Q: The target is a bacterial helix-turn-helix conjugative transposon-like domain-containing protein: MAKDYGYPAYEKIVNASNGNEQAIKEILRFYDGYISKLCLRPFYHENGKVSMRIDEELKGEVQTELMKAMLKFEPKVK

The starting antibody Fv, numbered sequentially along each chain, is: VH: QVQLVQSGAEVKKPGASVKVSCKAFGYTNGFVAMHWVRQAPGQGLEWVGWIFLISGITNYAQKFQGRVTMTRDTSISTAYMELSRLRSDDTAVYYCARPTSSNSDKVIWGQGTMVTVSS VL: DIQMTQSPSSVSASVGDRVTIACRASESVSSDLNWYQQRPGKAPQLLIYAASSLHSGVPSRFSGSGSGTDFTLTINSLQPEDFATYYCQQDLYNPWTFGGGTKLEIK

The predicted pose of the binder on its target:
Amino acid sequence: MAKDYGYPAYEKIVNASNGNEQAIKEILRFYDGYISKLCLRPFYHENGKVSMRIDEELKGEVQTELMKAMLKFEPKVK
Amino acid sequence: QVQLVQSGAEVKKPGASVKVSCKAFGYTNGFVAMHWVRQAPGQGLEWVGWIFLISGITNYAQKFQGRVTMTRDTSISTAYMELSRLRSDDTAVYYCARPTSSNSDKVIWGQGTMVTVSS
Amino acid sequence: DIQMTQSPSSVSASVGDRVTIACRASESVSSDLNWYQQRPGKAPQLLIYAASSLHSGVPSRFSGSGSGTDFTLTINSLQPEDFATYYCQQDLYNPWTFGGGTKLEIK
């Protein structure tokens, strides 16, 4: 089954760019599924067993950079 | 409708570097990763890594750590992959690929860039 | 890394035949399984995404099924343009991994 996450409203993106903390949290939540998938990878144990885990350090980096990108967003008429 | 157009074929000597570009046309946002995948002649497909387009954060396959650099220029909707210290077994077609959006499982591919490393 | 095993590695068939290609993942990939068609000298072309969803413009004689670890691509009533190499690919985990390919040849 294909996954479909939708899009945040333009107004929420503008509010996040102005530093609105609630808007920032809501956009991070909106992208959480996709970001988690990007950071999901096999973890190999020395005994040969495999676990599927989110790389939490990478995920944190991606989330931080998304926050920084939101704060740099300049609204554009288009 | 998103389309990916890659730079032209390259011929390089061992030890050199190559930089392949991938430009996105159509309505897109940068909240996705661009993936790079290669295919040596007569061989299967091999993942090189991804770059998260809005931020520039990268994740490389272990095999390419230290030799690959992925970058992007969001102002011209273009991603880049540079591979250094080339050797003959780096001869391959290099593809960029990305989801159409973060809310779609559809993946689109560039047309490929042949990189030939001749001794 | 998730290993993707395709079978058979090659198959000879005639126009009009029904062909089935199997793909097995070493760990569950849920339904995050794509199928590609690749003709010699061309880029891979997406046929099926999300295990069973037909990419736009792909003829209905192509179908995909399966979830978890076992997946199948079926081509009903084979046409001359279907002779190519087919790859499965999981896109749930890093790194993306691909099956070794199945070459479909004219008998």

A: Every structure and change in binding discussed here comes from computational modelling, with none measured.

Q: Would you expect heavy F52Y and I57L, with light Y49F, to help this antibody engage the target?

A: No, they are predicted to hinder engagement. They add a hydroxyl and shift a side-chain branch in CDR-H2, and remove a hydroxyl from the light framework. Neither this design nor its parent, the starting antibody, can be placed reliably on the target, so contacts cannot explain the loss.

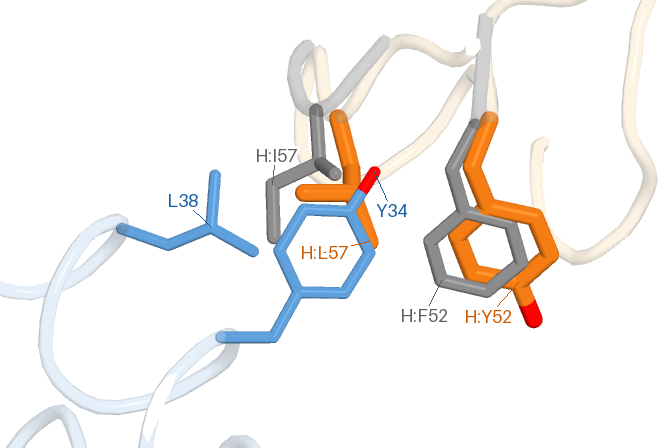
Heavy F52Y and I57L near target Y34 and L38, with the parent overlaid on the new pose, old side chains gray, new ones orange and target residues blue. Only one of the repeated predictions is pictured each time, with dashes for its possible hydrogen bonds; some don't hold up in repeat predictions, and the text doesn't count them.

Q: Does a design with heavy V32P and S55M and light N94D retain, exceed or fall short of the parent's binding?

A: It is predicted to fall short. Proline restricts the CDR-H1 backbone, methionine adds bulk to CDR-H2, and aspartate puts a charge in CDR-L3. With the binding mode still uncertain, the cause stays open.

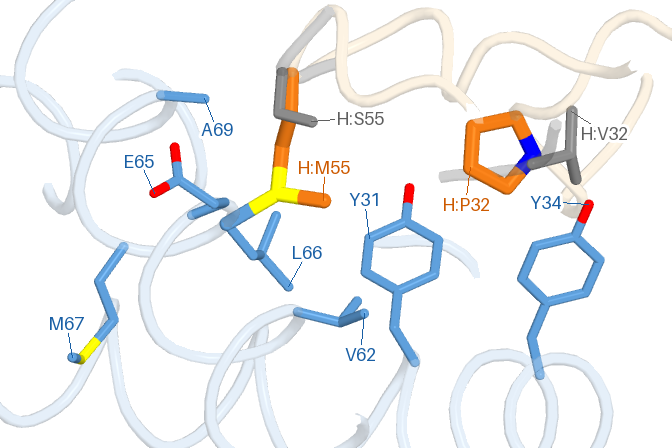
Heavy V32P and S55M near target Y31, Y34, E65 and A69, with the parent overlaid on the new pose.

Q: Do heavy N29S and light Y93R weaken the interaction?

A: Yes, the modelled interaction weakens. A polar CDR-H1 side chain shortens and a CDR-L3 ring gives way to a positive charge, but there is no dependable structure to show which matters.

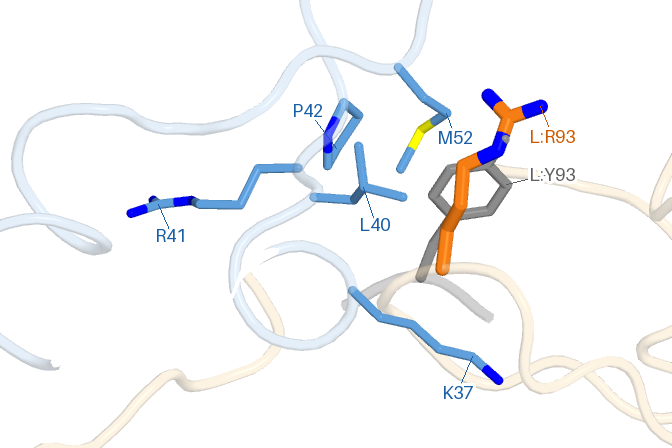
Light Y93R near target K37, L40, R41, P42 and M52.

Q: Does light Y93F alone disrupt association with the target?

A: No, predicted association is about the same, and the parent stays. This keeps the ring and drops only its hydroxyl, which seems dispensable, although the antibody's placement remains unsettled.

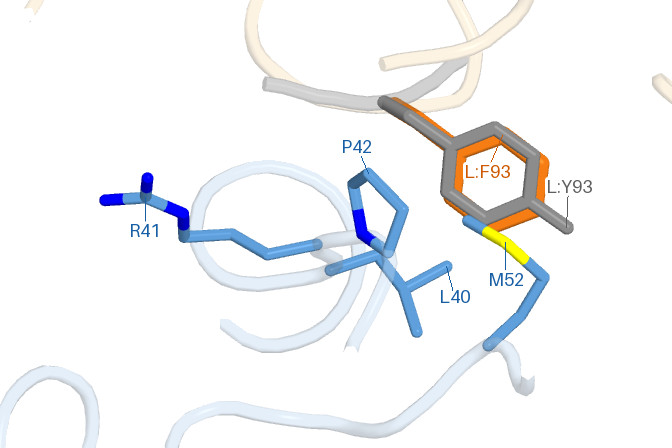
Light Y93F near target L40, R41, P42 and M52.

Q: Does a design with heavy F31N and I57T and light D91G gain or lose affinity?

A: It loses predicted affinity. Hydrophobic side chains in CDR-H1 and CDR-H2 become smaller and polar, while glycine may loosen CDR-L3. Having less nonpolar surface to bury is a plausible cause, with no trustworthy pose to confirm it.

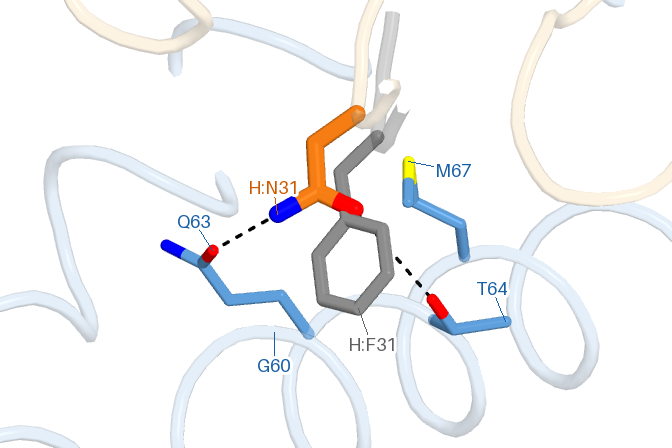
Heavy F31N near target G60, Q63, T64 and M67, with the parent overlaid on the new pose.

Q: Would you expect heavy S104L to help engagement?

A: Yes, it is predicted to help greatly, and this design becomes the parent. With serine at this CDR-H3 position, the antibody has no well-defined placement. With leucine it has one, and the new side chain rests against target F30, Y31 and Y34. These aromatic residues form a patch on a helix, which a branched hydrocarbon probably covers much better than a small hydroxyl group can.

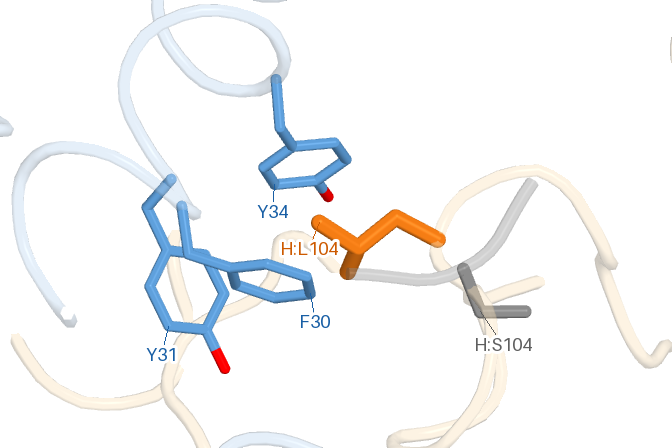
Heavy S104L near target F30, Y31 and Y34, with the parent overlaid on the new pose.

Q: Does heavy H35L retain, exceed or fall short of this parent's binding?

A: It falls far short in the prediction. The CDR-H1 histidine only grazes target L38, and leucine makes no lasting contact. So small a difference hardly explains the loss. This position usually lies near the junction of the heavy and light domains, so histidine may support the surrounding loops.

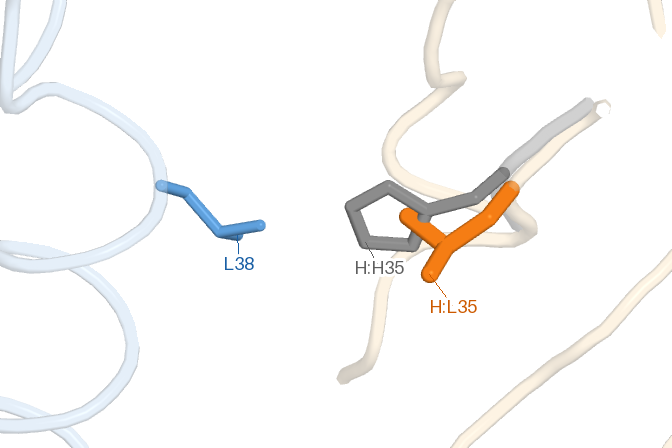
Heavy H35L near target L38.

Q: Do light E27K and D32G weaken the interaction?

A: Yes, the predicted interaction weakens sharply. In the parent's CDR-L1, E27 lies against target V50 and D32 forms a salt bridge with target K37. With both acids replaced, the antibody has no reliable placement. Losing the bridge is a likely contributor, but its effect cannot be separated from the charge reversal.

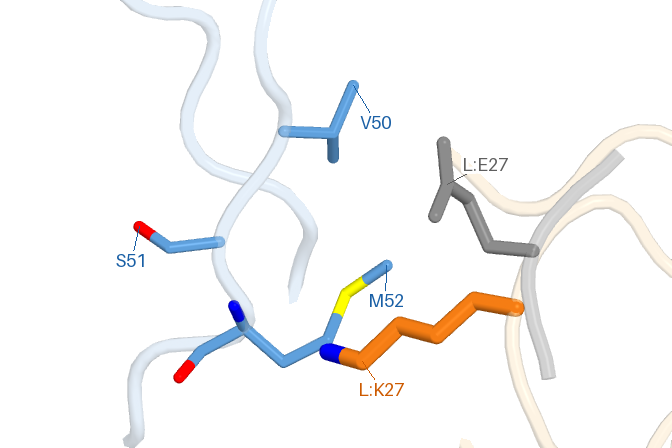
Light E27K near target V50, S51 and M52, overlaid on the parent's pose.

Q: Do heavy S101E and light Y93W disrupt association?

A: No, they promote it in the model, and both are carried forward. In CDR-H3, serine skims target Y7, while glutamate skims target G6 and Y7. In CDR-L3, tyrosine meets target L40, P42 and M52, while tryptophan meets R41, P42 and M52. The broader ring may cover these strand residues better, though either mutation could supply the gain.

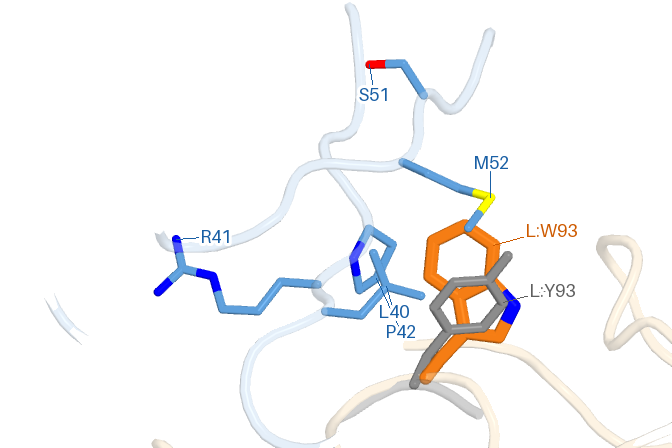
Light Y93W near target L40, R41, P42, S51 and M52.

Q: With heavy I54V and G56D and light D91E, is affinity gained or lost?

A: Predicted affinity is gained, and all three join the parent. Their own contacts hardly explain why. In CDR-H2, position 54 still sits against target A69 and position 56 still has no stable partner, while light 91 still just brushes target K37.

The shifts are elsewhere. Heavy F52 trades target L38 for L66, light I2 picks up target P42, light N94 picks up target L38, and heavy N59 leaves target L58. The interface may be settling differently, with no single mutation identifiable as the cause.

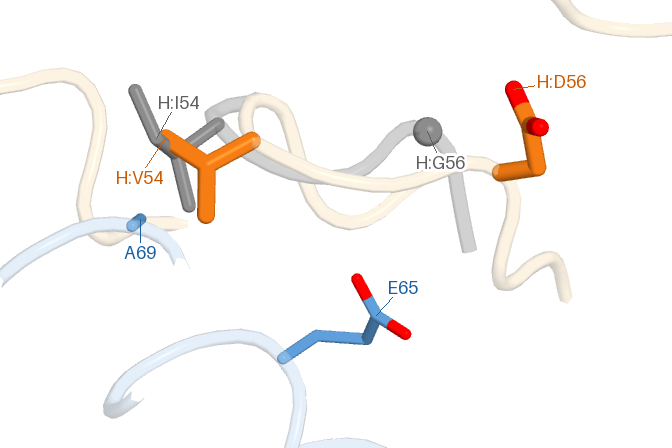
Heavy I54V and G56D near target E65 and A69.

Q: Would you expect heavy E101K to help engagement?

A: No, it is expected to hinder engagement severely. Glutamate makes only glancing contact with target Y7, yet with lysine the whole pose becomes uncertain. Since serine also permits a defined pose here, the positive charge may be the trouble, perhaps through repulsion from target K37 or an altered CDR-H3 shape.

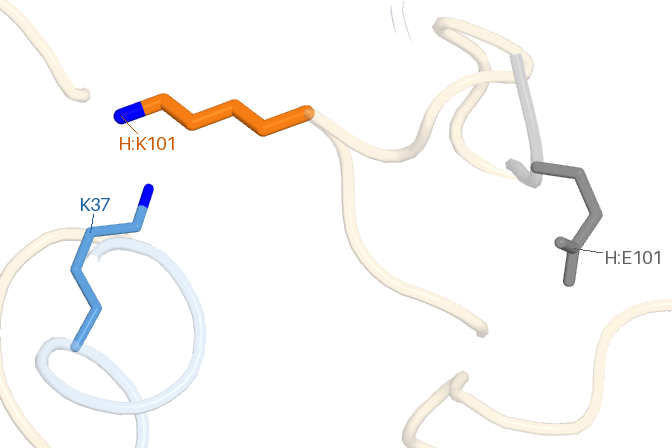
Heavy E101K near target K37, overlaid on the parent's pose.

Q: Do heavy A33W, S102Y and N103T leave binding above, below or level with the parent's?

A: Predicted binding falls far below it. In the parent, heavy A33 in CDR-H1 nestles against target L38 and hydrogen-bonds through its backbone to target Y34. In CDR-H3, S102 touches target Y7, and N103 has no consistent partner. The mutated antibody cannot be positioned with confidence. Tryptophan plausibly overfills the alanine's space, though the other mutations may contribute.

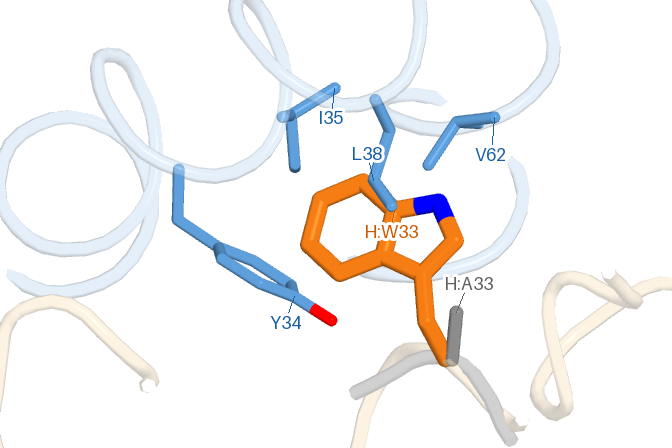
Heavy A33W near target Y34, I35, L38 and V62, overlaid on the parent's pose.

Q: Does light L92Y weaken the interaction?

A: No, the computed interaction is essentially unaffected, and the parent keeps leucine. That CDR-L3 leucine contacts target K37 and L40, whereas tyrosine keeps only L40. Meanwhile, light N94 gains a hydrogen bond to the backbone of target L38, and heavy S102 loses its packing against target Y7. These small changes may cancel.

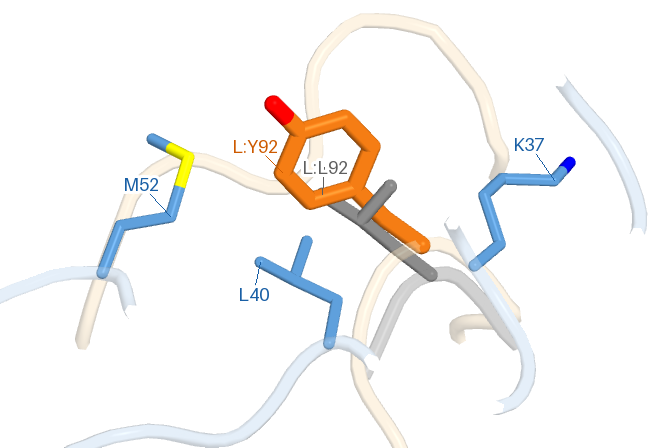
Light L92Y near target K37, L40 and M52.

Q: Do heavy N29F and L104D, with light N94S, disrupt association?

A: Yes, modelled association is badly disrupted. Aspartate at heavy 104 gives up leucine's contacts with target F30, Y31 and Y34. Heavy 29 loses target I13 and a hydrogen bond to target Y31, reaching target F73 instead. Light 94 keeps its backbone bond with target L40 and swaps packing against target L38 for a hydrogen bond to that residue's backbone.

Elsewhere, heavy F31 loses target I13, light I2 loses target P42, heavy S102 moves from target Y7 to Y31, and heavy E101 settles against target G6. Heavy L104D is the leading suspect, because a charge is costly to bury against aromatic rings, but it is not tested alone.

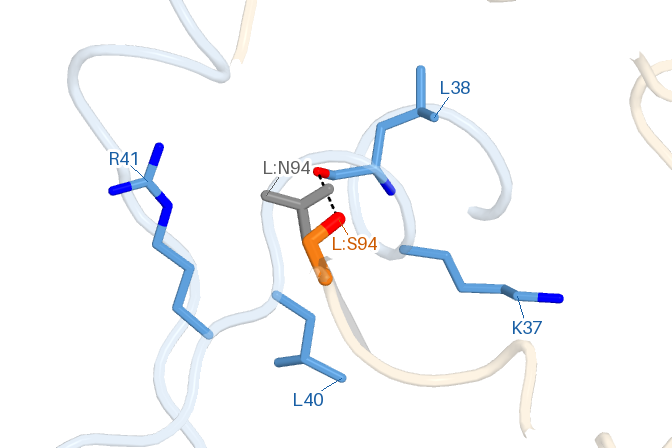
Light N94S near target K37, L38, L40 and R41.

Q: Does a design with light E91D, W93F and N94T gain or lose affinity?

A: Neither; predicted affinity is conserved, and the parent stands. Within CDR-L3, aspartate forms a salt bridge with target K37, which glutamate only brushes. Phenylalanine keeps target L40 and M52 but lacks tryptophan's reach to R41 and P42. Threonine hydrogen-bonds to the backbone of target L38, replacing asparagine's packing there and its backbone bond with target L40. The new polar contacts may offset the losses.

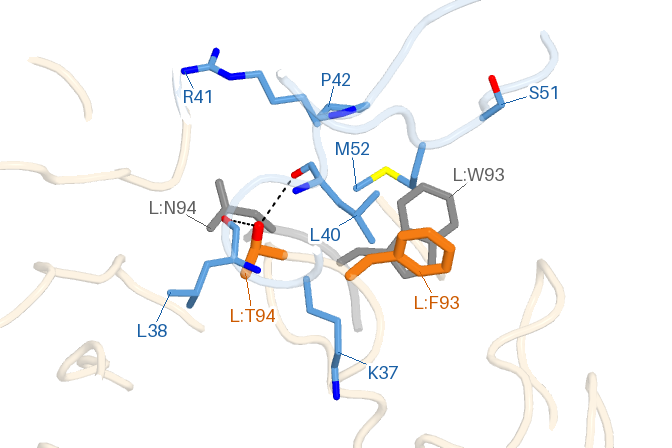
Light W93F and N94T near target L38, L40, R41, P42 and M52.

Q: Would you expect heavy Y27N and S102N to help engagement?

A: No, predicted engagement seems unaffected, so neither is kept. Heavy 27, in CDR-H1, loses its contact with target Y10, and heavy 102 goes from resting against target Y7 to scarcely reaching it. Those two contacts apparently contribute little.

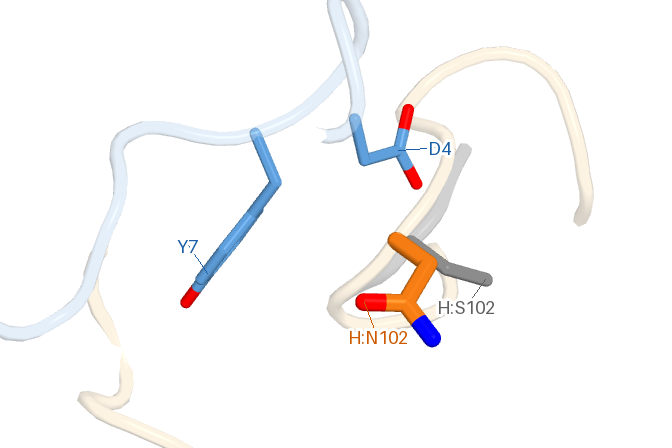
Heavy S102N near target D4 and Y7.

Q: Does a design with heavy V54D and I57A retain, exceed or fall short of the parent's binding?

A: It is predicted to fall short by a wide margin. In the parent's CDR-H2, V54 meets target A69, and I57 lies along target E61, V62 and E65. After the mutations, no convincing pose emerges. Aspartate may be repelled by this acidic helix, and alanine would cover less of it, so either could be responsible.

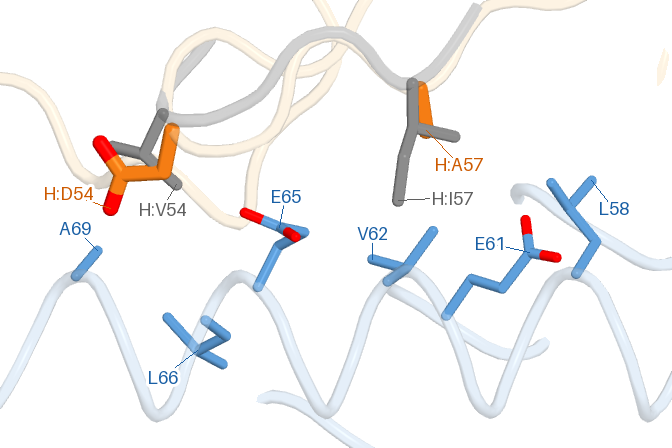
Heavy V54D and I57A near target E61, V62, E65 and A69, overlaid on the parent's pose.

Q: Does light N94T alone weaken the interaction?

A: No, the modelled interaction is essentially unchanged, and the parent is retained. Threonine replaces asparagine's packing against target L38 with hydrogen bonds to the backbone of target K37 and L38. Both residues make a backbone-to-backbone bond with target L40, which needs no particular side chain and may explain the tolerance.

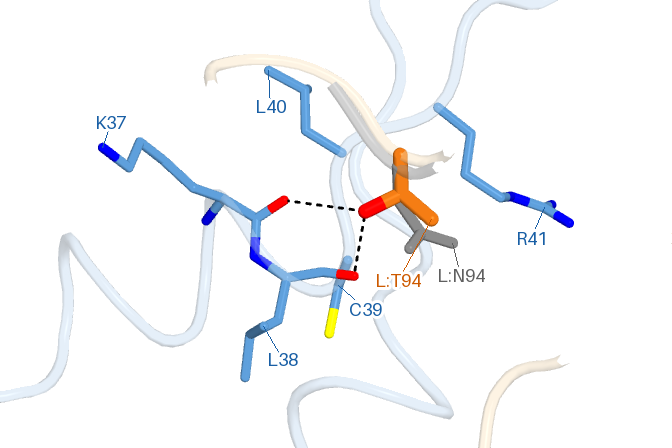
Light N94T near target K37, L38, C39, L40 and R41.

Q: Which design comes out best overall?

A: The one carrying heavy I54V, G56D, S101E and S104L with light D91E and Y93W. Its interface is confidently modelled, and its predicted binding is far better than the starting antibody's.

Its sequence is: VH: QVQLVQSGAEVKKPGASVKVSCKAFGYTNGFVAMHWVRQAPGQGLEWVGWIFLVSDITNYAQKFQGRVTMTRDTSISTAYMELSRLRSDDTAVYYCARPTESNLDKVIWGQGTMVTVSS VL: DIQMTQSPSSVSASVGDRVTIACRASESVSSDLNWYQQRPGKAPQLLIYAASSLHSGVPSRFSGSGSGTDFTLTINSLQPEDFATYYCQQELWNPWTFGGGTKLEIK

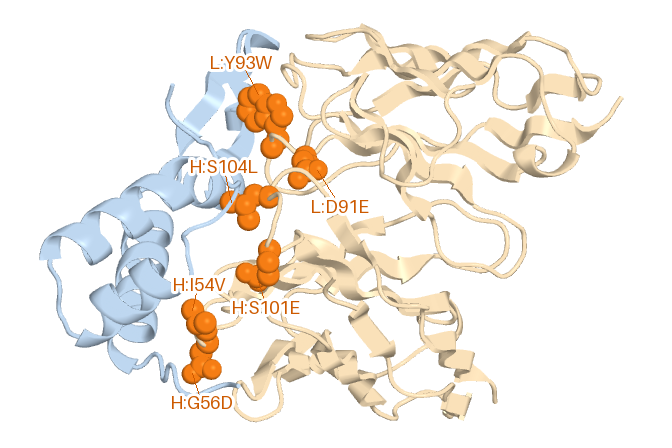
The final complex, with the target pale blue, the antibody pale orange and side chains that differ from the start as orange spheres.

Q: What does this target want from a binder?

A: Most clearly, the predictions favor a hydrophobic side chain such as leucine at heavy 104, against target F30, Y31 and Y34. Aromatic heavy F31, W50 and F52 cover more nonpolar helical surface, with aliphatic heavy V54 and I57 alongside. On the light chain, they favor an aromatic residue at 93 over the target's strands and an acid at 32 facing target K37. Support for these other positions comes mostly from modelled contacts and combined mutations, so it is less direct.

They also favor keeping histidine at heavy 35 and avoiding lysine at heavy 101, although both positions make little direct contact. Bulk at heavy 33 and acids at heavy 54 or 104 look unfavorable, with the caveat that each comes with other mutations. Light 92 and 94 and heavy 27 and 102 appear to leave the most room for variation.